# Tuning a helical minibinder against a Glomeraceae TLDc domain

The target was a TLDc domain-containing protein from Glomeraceae fungi, possibly a single domain of a longer chain. The binding site was mostly loops and strands, rich in aromatic side chains and edged with charged ones. The binder was a 77-residue miniprotein.

Target sequence: MTAKKNNIDSKIITTQHAELISKWIDRLKITDEIKTAYKFNLLLRGSRDGFTVEKFHEICDNKSHTITIIKVKNSNEILGGYNPIEWESNYYGNFGTTKDSFIFSFKNSGDIESYILSRVENEEFAIHNYRTNGPRFGDDLALISNYGFCENNHYENQIRETTNDFFVEEYEVFQVIR

Starting binder: SEEEQEEENRKKINKLYNQAQELVYGGPDLEDLSLEELEDKAMELVQLVKRAGKYGDIEPFNDLTLYTFSVIERKMQ

Backbone model:
């Protein structure tokens, strides 16, 4: 018997979280077995590389299949998103189209009933590329340096109980490789 | 009319821009503020930008946003 594992170099999430994200990427049920172990290669960590928007684009532009993980300051919340297409810089802002992006919350780590998945609904607005923003999923989850907001616009579910903006304790971006 | 609505939206964006410019430049130099004070201003600035986005293009706010967060990043180091 061989259990496939999704090792991850993260200060925020666990191997069990990485396994769940892998199932979401493959559209598997939580009870399904993973067919392919993904590698989560660390691209960016805010505390290592800096929190600037410029650093995000320097490292992450033209990278596809990325996972963003956010630890909310002064909270138990862990937020994130999967972007299967390439990040870009755009001074005026533009949208990237995909059916496969999603955002999520691990509000109480270790309590799977509290986890929320929100797949993109308005595919044409799935990814939002602004030069003044870091990672941005539609108009639903976005970072600007160490500041973030989360609302419900183009993704199917609200992933927070509040629409209050937040500050970031830490964030990471991984590239997912098969 | 669509033209009257676009002009009203432009006026609303201009008012919000003036508020954002006053927020960033109208008081103490951002470089002299504490991190906590800067974070409060940044939150207020982003709210102004979000409101402006409901009426149209937010490109005019880009330099204010980039400057404000560049100061915050330097203070975090």
């Amino acid at each position: 018997m061989t259990a496939k594992k999704n090792n991850i170099d993260s200060k925020i999430i666990t191997t069990q979280h990485a396994e769940l994200i892998s199932k979401w990427i493959d559209r598997l049920k939580i009870t399904d077995e993973i067919k392919t172990a993904y590698k989560f290669n660390l691209l960016l960590r805010g505390s290592r590389d800096g929190f600037t928007v410029e650093k995000f684009h320097e490292i992450c532009d033209n990278k596809s299949h990325t996972i963003t993980i956010i630890k909310v300051k002064n909270s138990n919340e862990i937020l994130g998103g999967y972007n299967p297409i390439e990040w870009e810089s755009n001074y005026y802002g533009n949208f990237g189209t995909t059916k496969d992006s999603f955002i999520f919350s691990f509000k109480n780590s270790g309590d799977i009933e509290s986890y929320i998945l929100s797949r993109v609904e308005n595919e044409e607005f799935a990814i939002h590329n602004y030069r003044t923003n870091g990672p941005r999923f539609g108009d639903d989850l976005a970072l600007i340096s160490n500041y973030g907001f989360c609302e419900n616009n183009h993704y199917e579910n609200q992933i927070r109980e509040t629409t209050n903006d937040f500050f970031v304790e830490e964030y990471e971006v991984f590239q997912v490789i098969r | 009319s669509e033209e009257e609505q676009e002009e009203e939206n432009r006026k609303k964006i201009n008012k919000l821009y003036n508020q954002a410019q006053e927020l960033v430049y109208g008081g103490p130099d951002l470089e002299d503020l504490s991190l906590e004070e800067l974070e409060d201003k940044a939150m207020e600035l982003v709210q102004l930008v979000k409101r402006a986005g409901k009426y149209g293009d937010i490109e005019p706010f880009n330099d204010l946003t980039l400057y404000t967060f560049s100061v915050i990043e330097r203070k975090m180091q």

All structures and binding changes here came from computational prediction, with nothing measured in the lab.

In the starting model, binder helix 2 lay against the target's Ile144, Tyr147, Phe149 and Phe167 and reached the acidic Glu151 and Asp165. Helix 3 ran from target Tyr91 and Tyr92, past Thr132, to Phe51. Each variant was built on, and compared with, the best design so far, called the incumbent.

## 1. E39R

The predicted effect of E39R was strongly negative. The binder's Glu39, in helix 2, had packed against target Phe167, and with arginine there the binder could not be placed reliably. Target Lys73 lay nearby, so reversing the charge may have introduced repulsion.

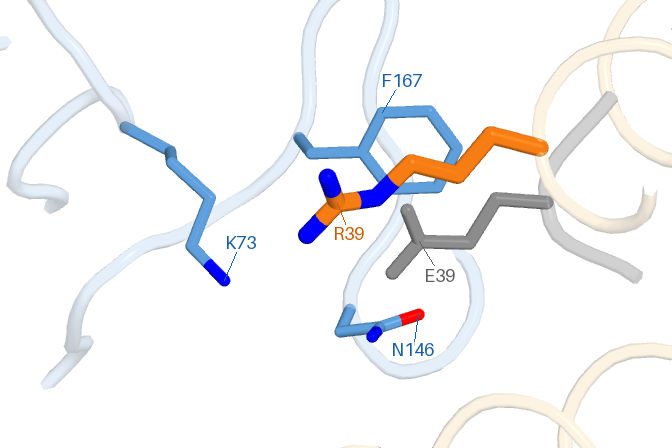
E39R near target Lys73, Asn146 and Phe167, with the old side chain in gray, the new one in orange and target residues in blue. Dashes in these pictures mark polar contacts in a single prediction; the description keeps to bonds found in a majority of the models.

## 2. E39P

E39P also had a large negative predicted effect, and gave no dependable complex. Proline removed the acid and most of the side chain that had reached target Phe167. It also lacks a backbone NH and may have distorted helix 2.

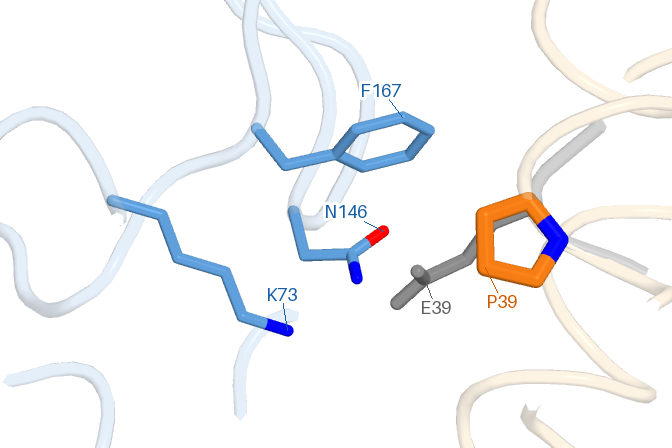
E39P, overlaid on the incumbent's pose, with target Lys73, Asn146 and Phe167.

## 3. E39T

With E39T, the predicted effect was again sharply negative, and the binding mode was uncertain. Threonine is short and neutral, so neither a positive charge nor a proline was needed to upset this position. The simplest inference was that glutamate's own reach and charge suited the patch around target Phe167.

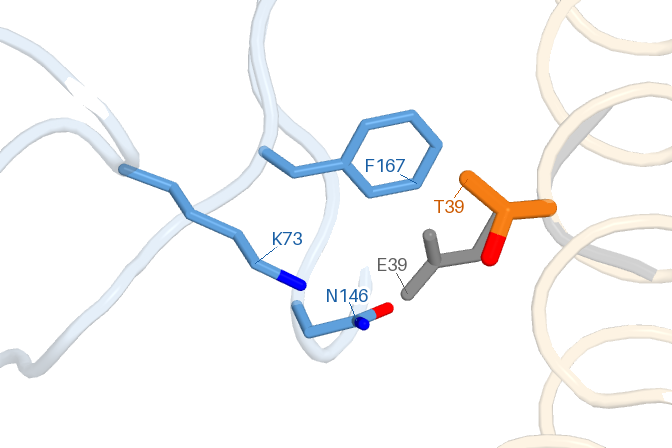
E39T on the incumbent's pose, beside target Lys73, Asn146 and Phe167.

## 4. F69R

F69R came out strongly negative in the prediction. The binder's Phe69, in helix 3, had rested on target Ile144, Ser145 and Tyr147. The variant had no trustworthy pose, plausibly because a charged, flexible side chain was a poor substitute for a flat ring on this largely nonpolar surface.

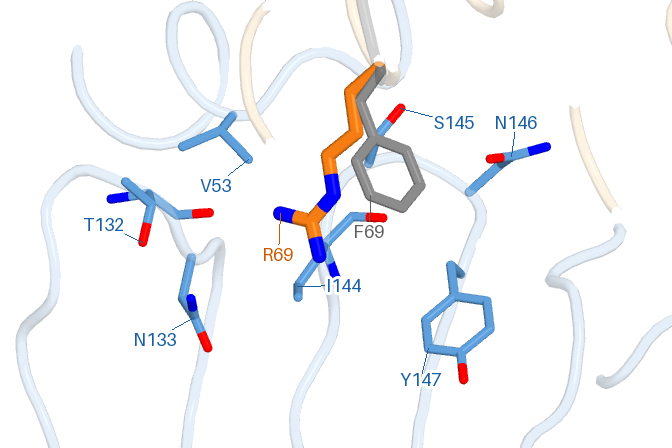
F69R superimposed on the incumbent's pose, among target residues including Ile144, Ser145 and Tyr147.

## 5. E39S/K50Y/F69Y

Together, E39S/K50Y/F69Y had a large negative predicted effect, with no reliable placement of the binder. Lys50, in binder helix 2, had packed on target Phe149 and formed salt bridges with Glu151 and Asp165, which a neutral tyrosine cannot do. The variant also lost the acid at 39 and added a hydroxyl to the ring at 69, so no single mutation could be blamed.

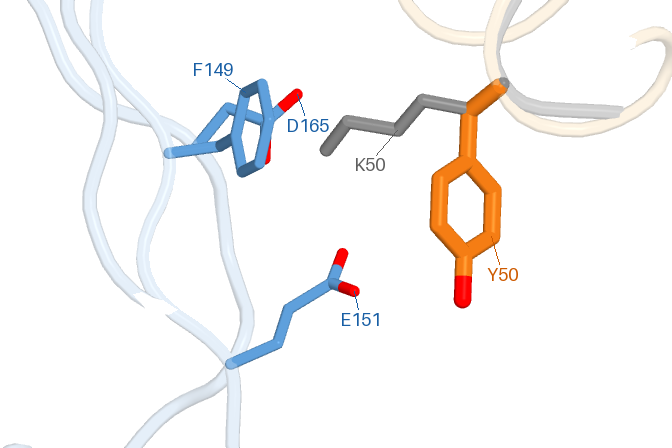
K50Y laid onto the incumbent's pose, with target Phe149, Glu151 and Asp165.

## 6. F69M

For F69M, the predicted effect was heavily negative and the pose was unresolved. Methionine kept the position hydrophobic, but it is narrower and more flexible than phenylalanine. This suggested that target Ile144, Ser145 and Tyr147 needed the ring's shape as well as its nonpolar character.

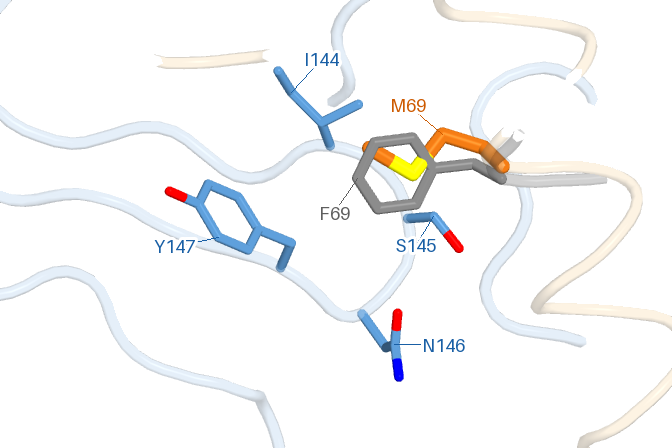
F69M beside target Ile144, Ser145, Asn146 and Tyr147.

## 7. I72G

I72G produced a large negative predicted effect, leaving the complex ill-defined. The binder's Ile72 had only grazed target Asn146, so its interface contacts did not explain the result. Glycine may have loosened helix 3 or removed packing within the binder itself.

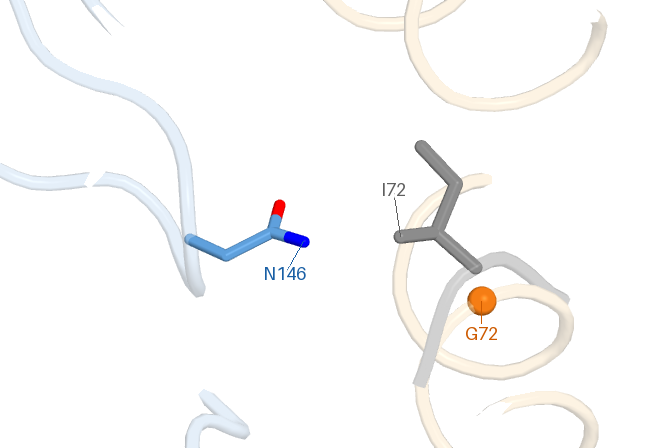
I72G next to target Asn146.

## 8. L66H

The predicted effect of L66H was negative, though less severe than in the preceding variants. Leu66, in binder helix 3, had packed against target Thr132, and the histidine variant yielded no convincing pose. A polar ring probably fitted this contact less well than leucine's aliphatic side chain.

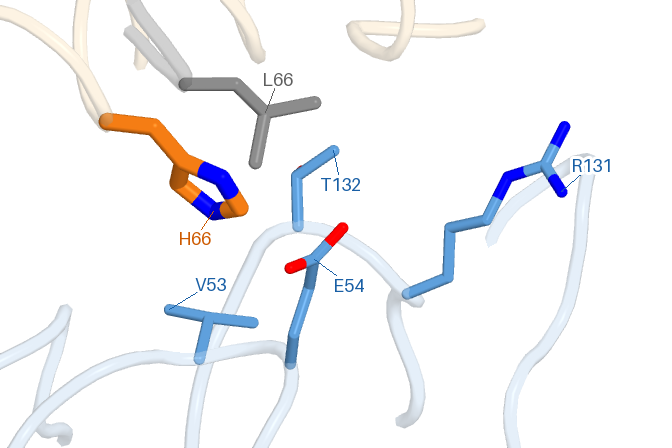
L66H with target Val53, Glu54, Arg131 and Thr132.

## 9. D57P/F69P/E73L

D57P/F69P/E73L had a strongly negative predicted effect, and its docking was uncertain. Binder Asp57, in a loop, had only brushed target Tyr92, while Glu73 in helix 3 had packed on target Thr52 and hydrogen-bonded to the Phe51 backbone. Leucine cannot make that bond, and proline at 69 removed the ring and probably strained the helix. These contributions could not be separated.

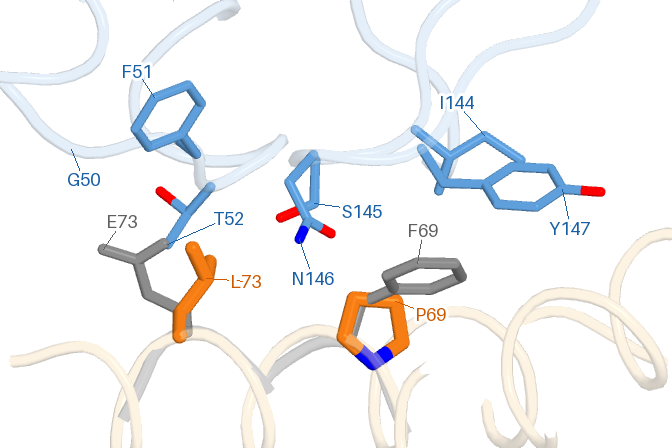
F69P and E73L overlaid on the incumbent's pose, near target Phe51, Thr52, Ile144 and Tyr147.

## 10. F69V

Prediction gave F69V a large negative effect and no settled binding mode. Valine is nonpolar but probably too short to span target Ile144, Ser145 and Tyr147. Along with the arginine and methionine results, this pointed to a need for a broad, flat side chain. The starting design remained the incumbent.

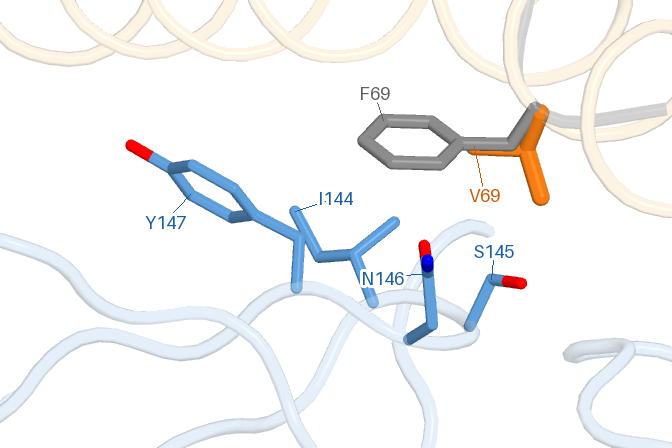
F69V on the incumbent's pose, facing target Ile144, Ser145, Asn146 and Tyr147.

## 11. K50R/I58V/E73N

The predicted effect of K50R/I58V/E73N was positive, and this variant became the incumbent. Binder Arg50 kept lysine's packing on target Phe149 and its salt bridges to Glu151 and Asp165. In the binder loop, Val58 lay against target Tyr130 as isoleucine had. Binder Asn73 still packed on target Thr52 but exchanged the hydrogen bond to the Phe51 backbone for one to Ser145.

Arginine's broad charged group and asparagine's shorter, neutral amide were both plausible contributors, but this variant could not assign the credit.

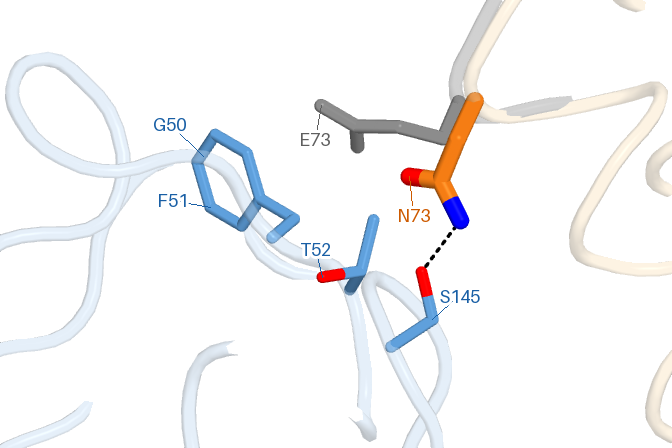
E73N with target Gly50, Phe51, Thr52 and Ser145.

## 12. V46A

V46A had a positive predicted effect and was carried forward. In binder helix 2, Val46 had touched target Ile144 and Tyr147, whereas alanine touched only Tyr147. Elsewhere, binder Met43 gained packing against target Asp165, and binder Arg50 gained a hydrogen bond to Tyr147. The smaller side chain may have let the helix settle into a position that suited its neighbors better.

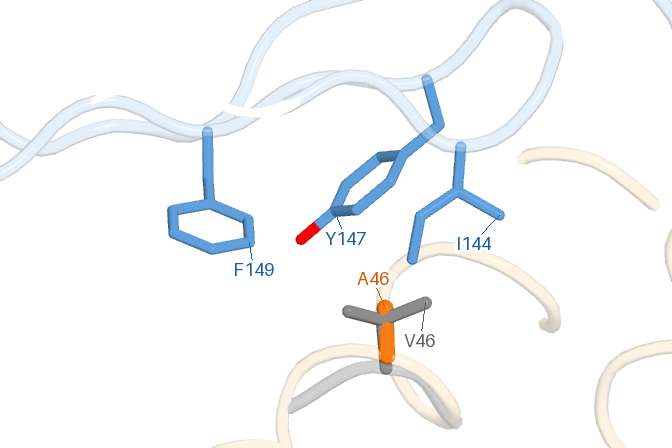
V46A beside target Ile144, Tyr147 and Phe149.

## 13. L66E

With L66E, the predicted effect was negative. Glutamate kept leucine's contact with target Thr132 and added a salt bridge to Arg131, but it also sat close to the target's acidic Glu54. Binder Asn62 lost its packing on target Tyr91 as well. Those costs seemed to outweigh the new salt bridge and, as with histidine, a polar replacement for leucine fared worse.

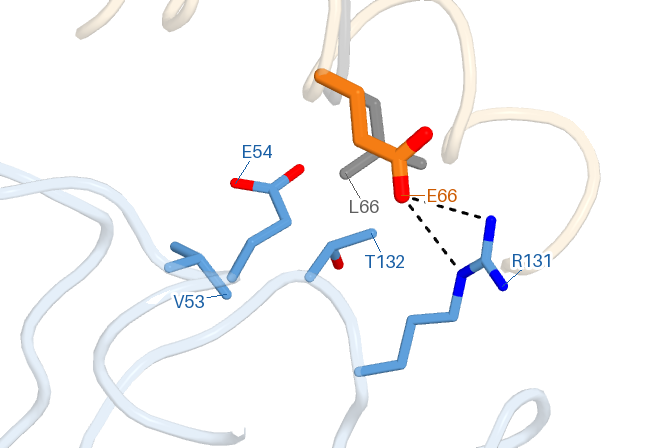
L66E among target Val53, Glu54, Arg131 and Thr132.

## 14. R50K

Reverting with R50K had a strongly negative predicted effect. Lysine retained the salt bridges to target Glu151 and Asp165 but lost arginine's hydrogen bond to Tyr147 and its packing on Phe149, so charge alone appeared insufficient. Lysine had reached Phe149 in the starting design, which suggested that arginine's advantage depended partly on the intervening mutations, perhaps V46A.

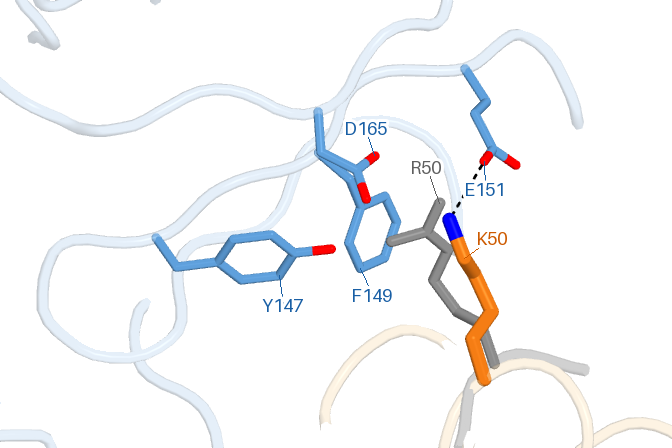
R50K with target Tyr147, Phe149, Glu151 and Asp165.

## 15. E39L/E59G/L66V

The combination E39L/E59G/L66V was strongly negative in predicted effect and gave no credible pose. In the incumbent, binder Glu39 had hydrogen-bonded to target Asn146 and packed on Phe167, Glu59 in helix 3 had lain against target Tyr91 and Tyr92, and Leu66 had met target Thr132. The mutations removed the polar group from the first, the whole side chain from the second and some reach from the third. Any of these could have contributed.

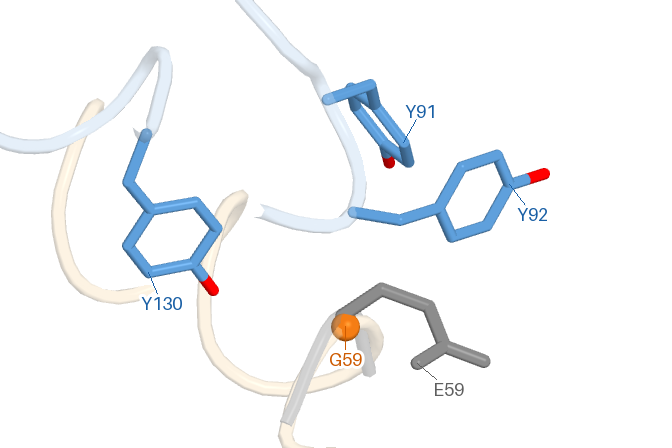
E59G superimposed on the incumbent's pose, with target Tyr91, Tyr92 and Tyr130.

## 16. N62D

N62D had a positive predicted effect and became the incumbent. Asn62, in binder helix 3, had packed on target Tyr91, Tyr130 and Thr132, with hydrogen bonds to Tyr130 and the Tyr91 backbone. Aspartate kept the Tyr130 hydrogen bond and Thr132 packing, gave up the rest, and formed a salt bridge with target Arg131. Binder Glu59 also gained a backbone hydrogen bond with Tyr130.

Position 62 thus seemed a better place than 66 for an acid to meet Arg131, since it brought no close approach to target Glu54.

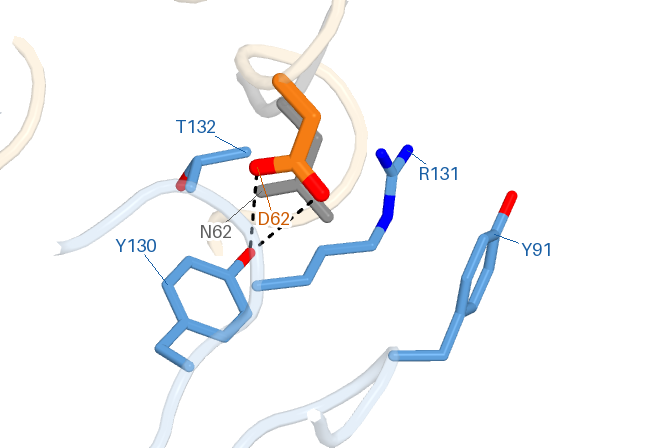
N62D with target Tyr91, Tyr130, Arg131 and Thr132.

## What the predictions favored on this target

The best design carried V46A/K50R/I58V/N62D/E73N. Its predicted binding was far better than that of the starting design, and its interface was modelled with confidence.

Final binder: SEEEQEEENRKKINKLYNQAQELVYGGPDLEDLSLEELEDKAMELAQLVRRAGKYGDVEPFDDLTLYTFSVINRKMQ

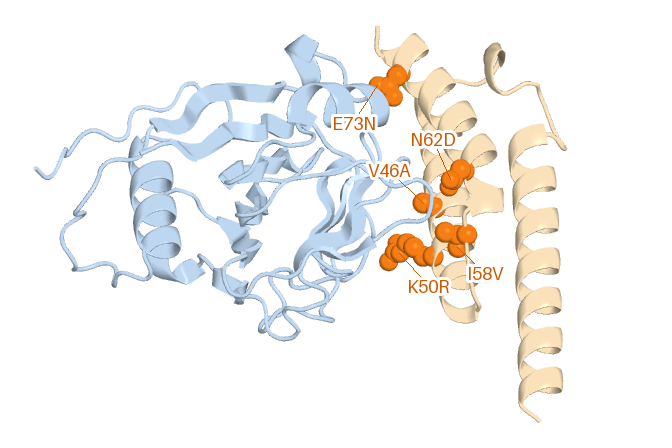
The final complex, with the target in pale blue, the binder in pale orange and the side chains that differ from the start as orange spheres.

On binder helix 2, the predictions favored glutamate at 39, which in the final model packed on target Phe167, hydrogen-bonded to Asn146 and formed a salt bridge with Lys73. They favored a small residue at 46 against target Tyr147, paired with arginine at 50 to engage Tyr147, Phe149, Glu151 and Asp165 at once. Binder Met43 and Gln47 also contacted this face but were never varied.

On helix 3, they favored aspartate at 62 for target Arg131, leucine at 66 for Thr132, and phenylalanine at 69 for Ile144, Ser145 and Tyr147. Binder Val58 and Glu59 met the target's tyrosines, while Asn73 and Met76 covered the Phe51 end, though none of these was tested alone.

The changes to avoid, by these predictions, were removing the acid at 39, replacing the ring at 69, shortening Arg50 to lysine, putting glycine at 72, and placing polar residues at 66, including an acid beside target Glu54.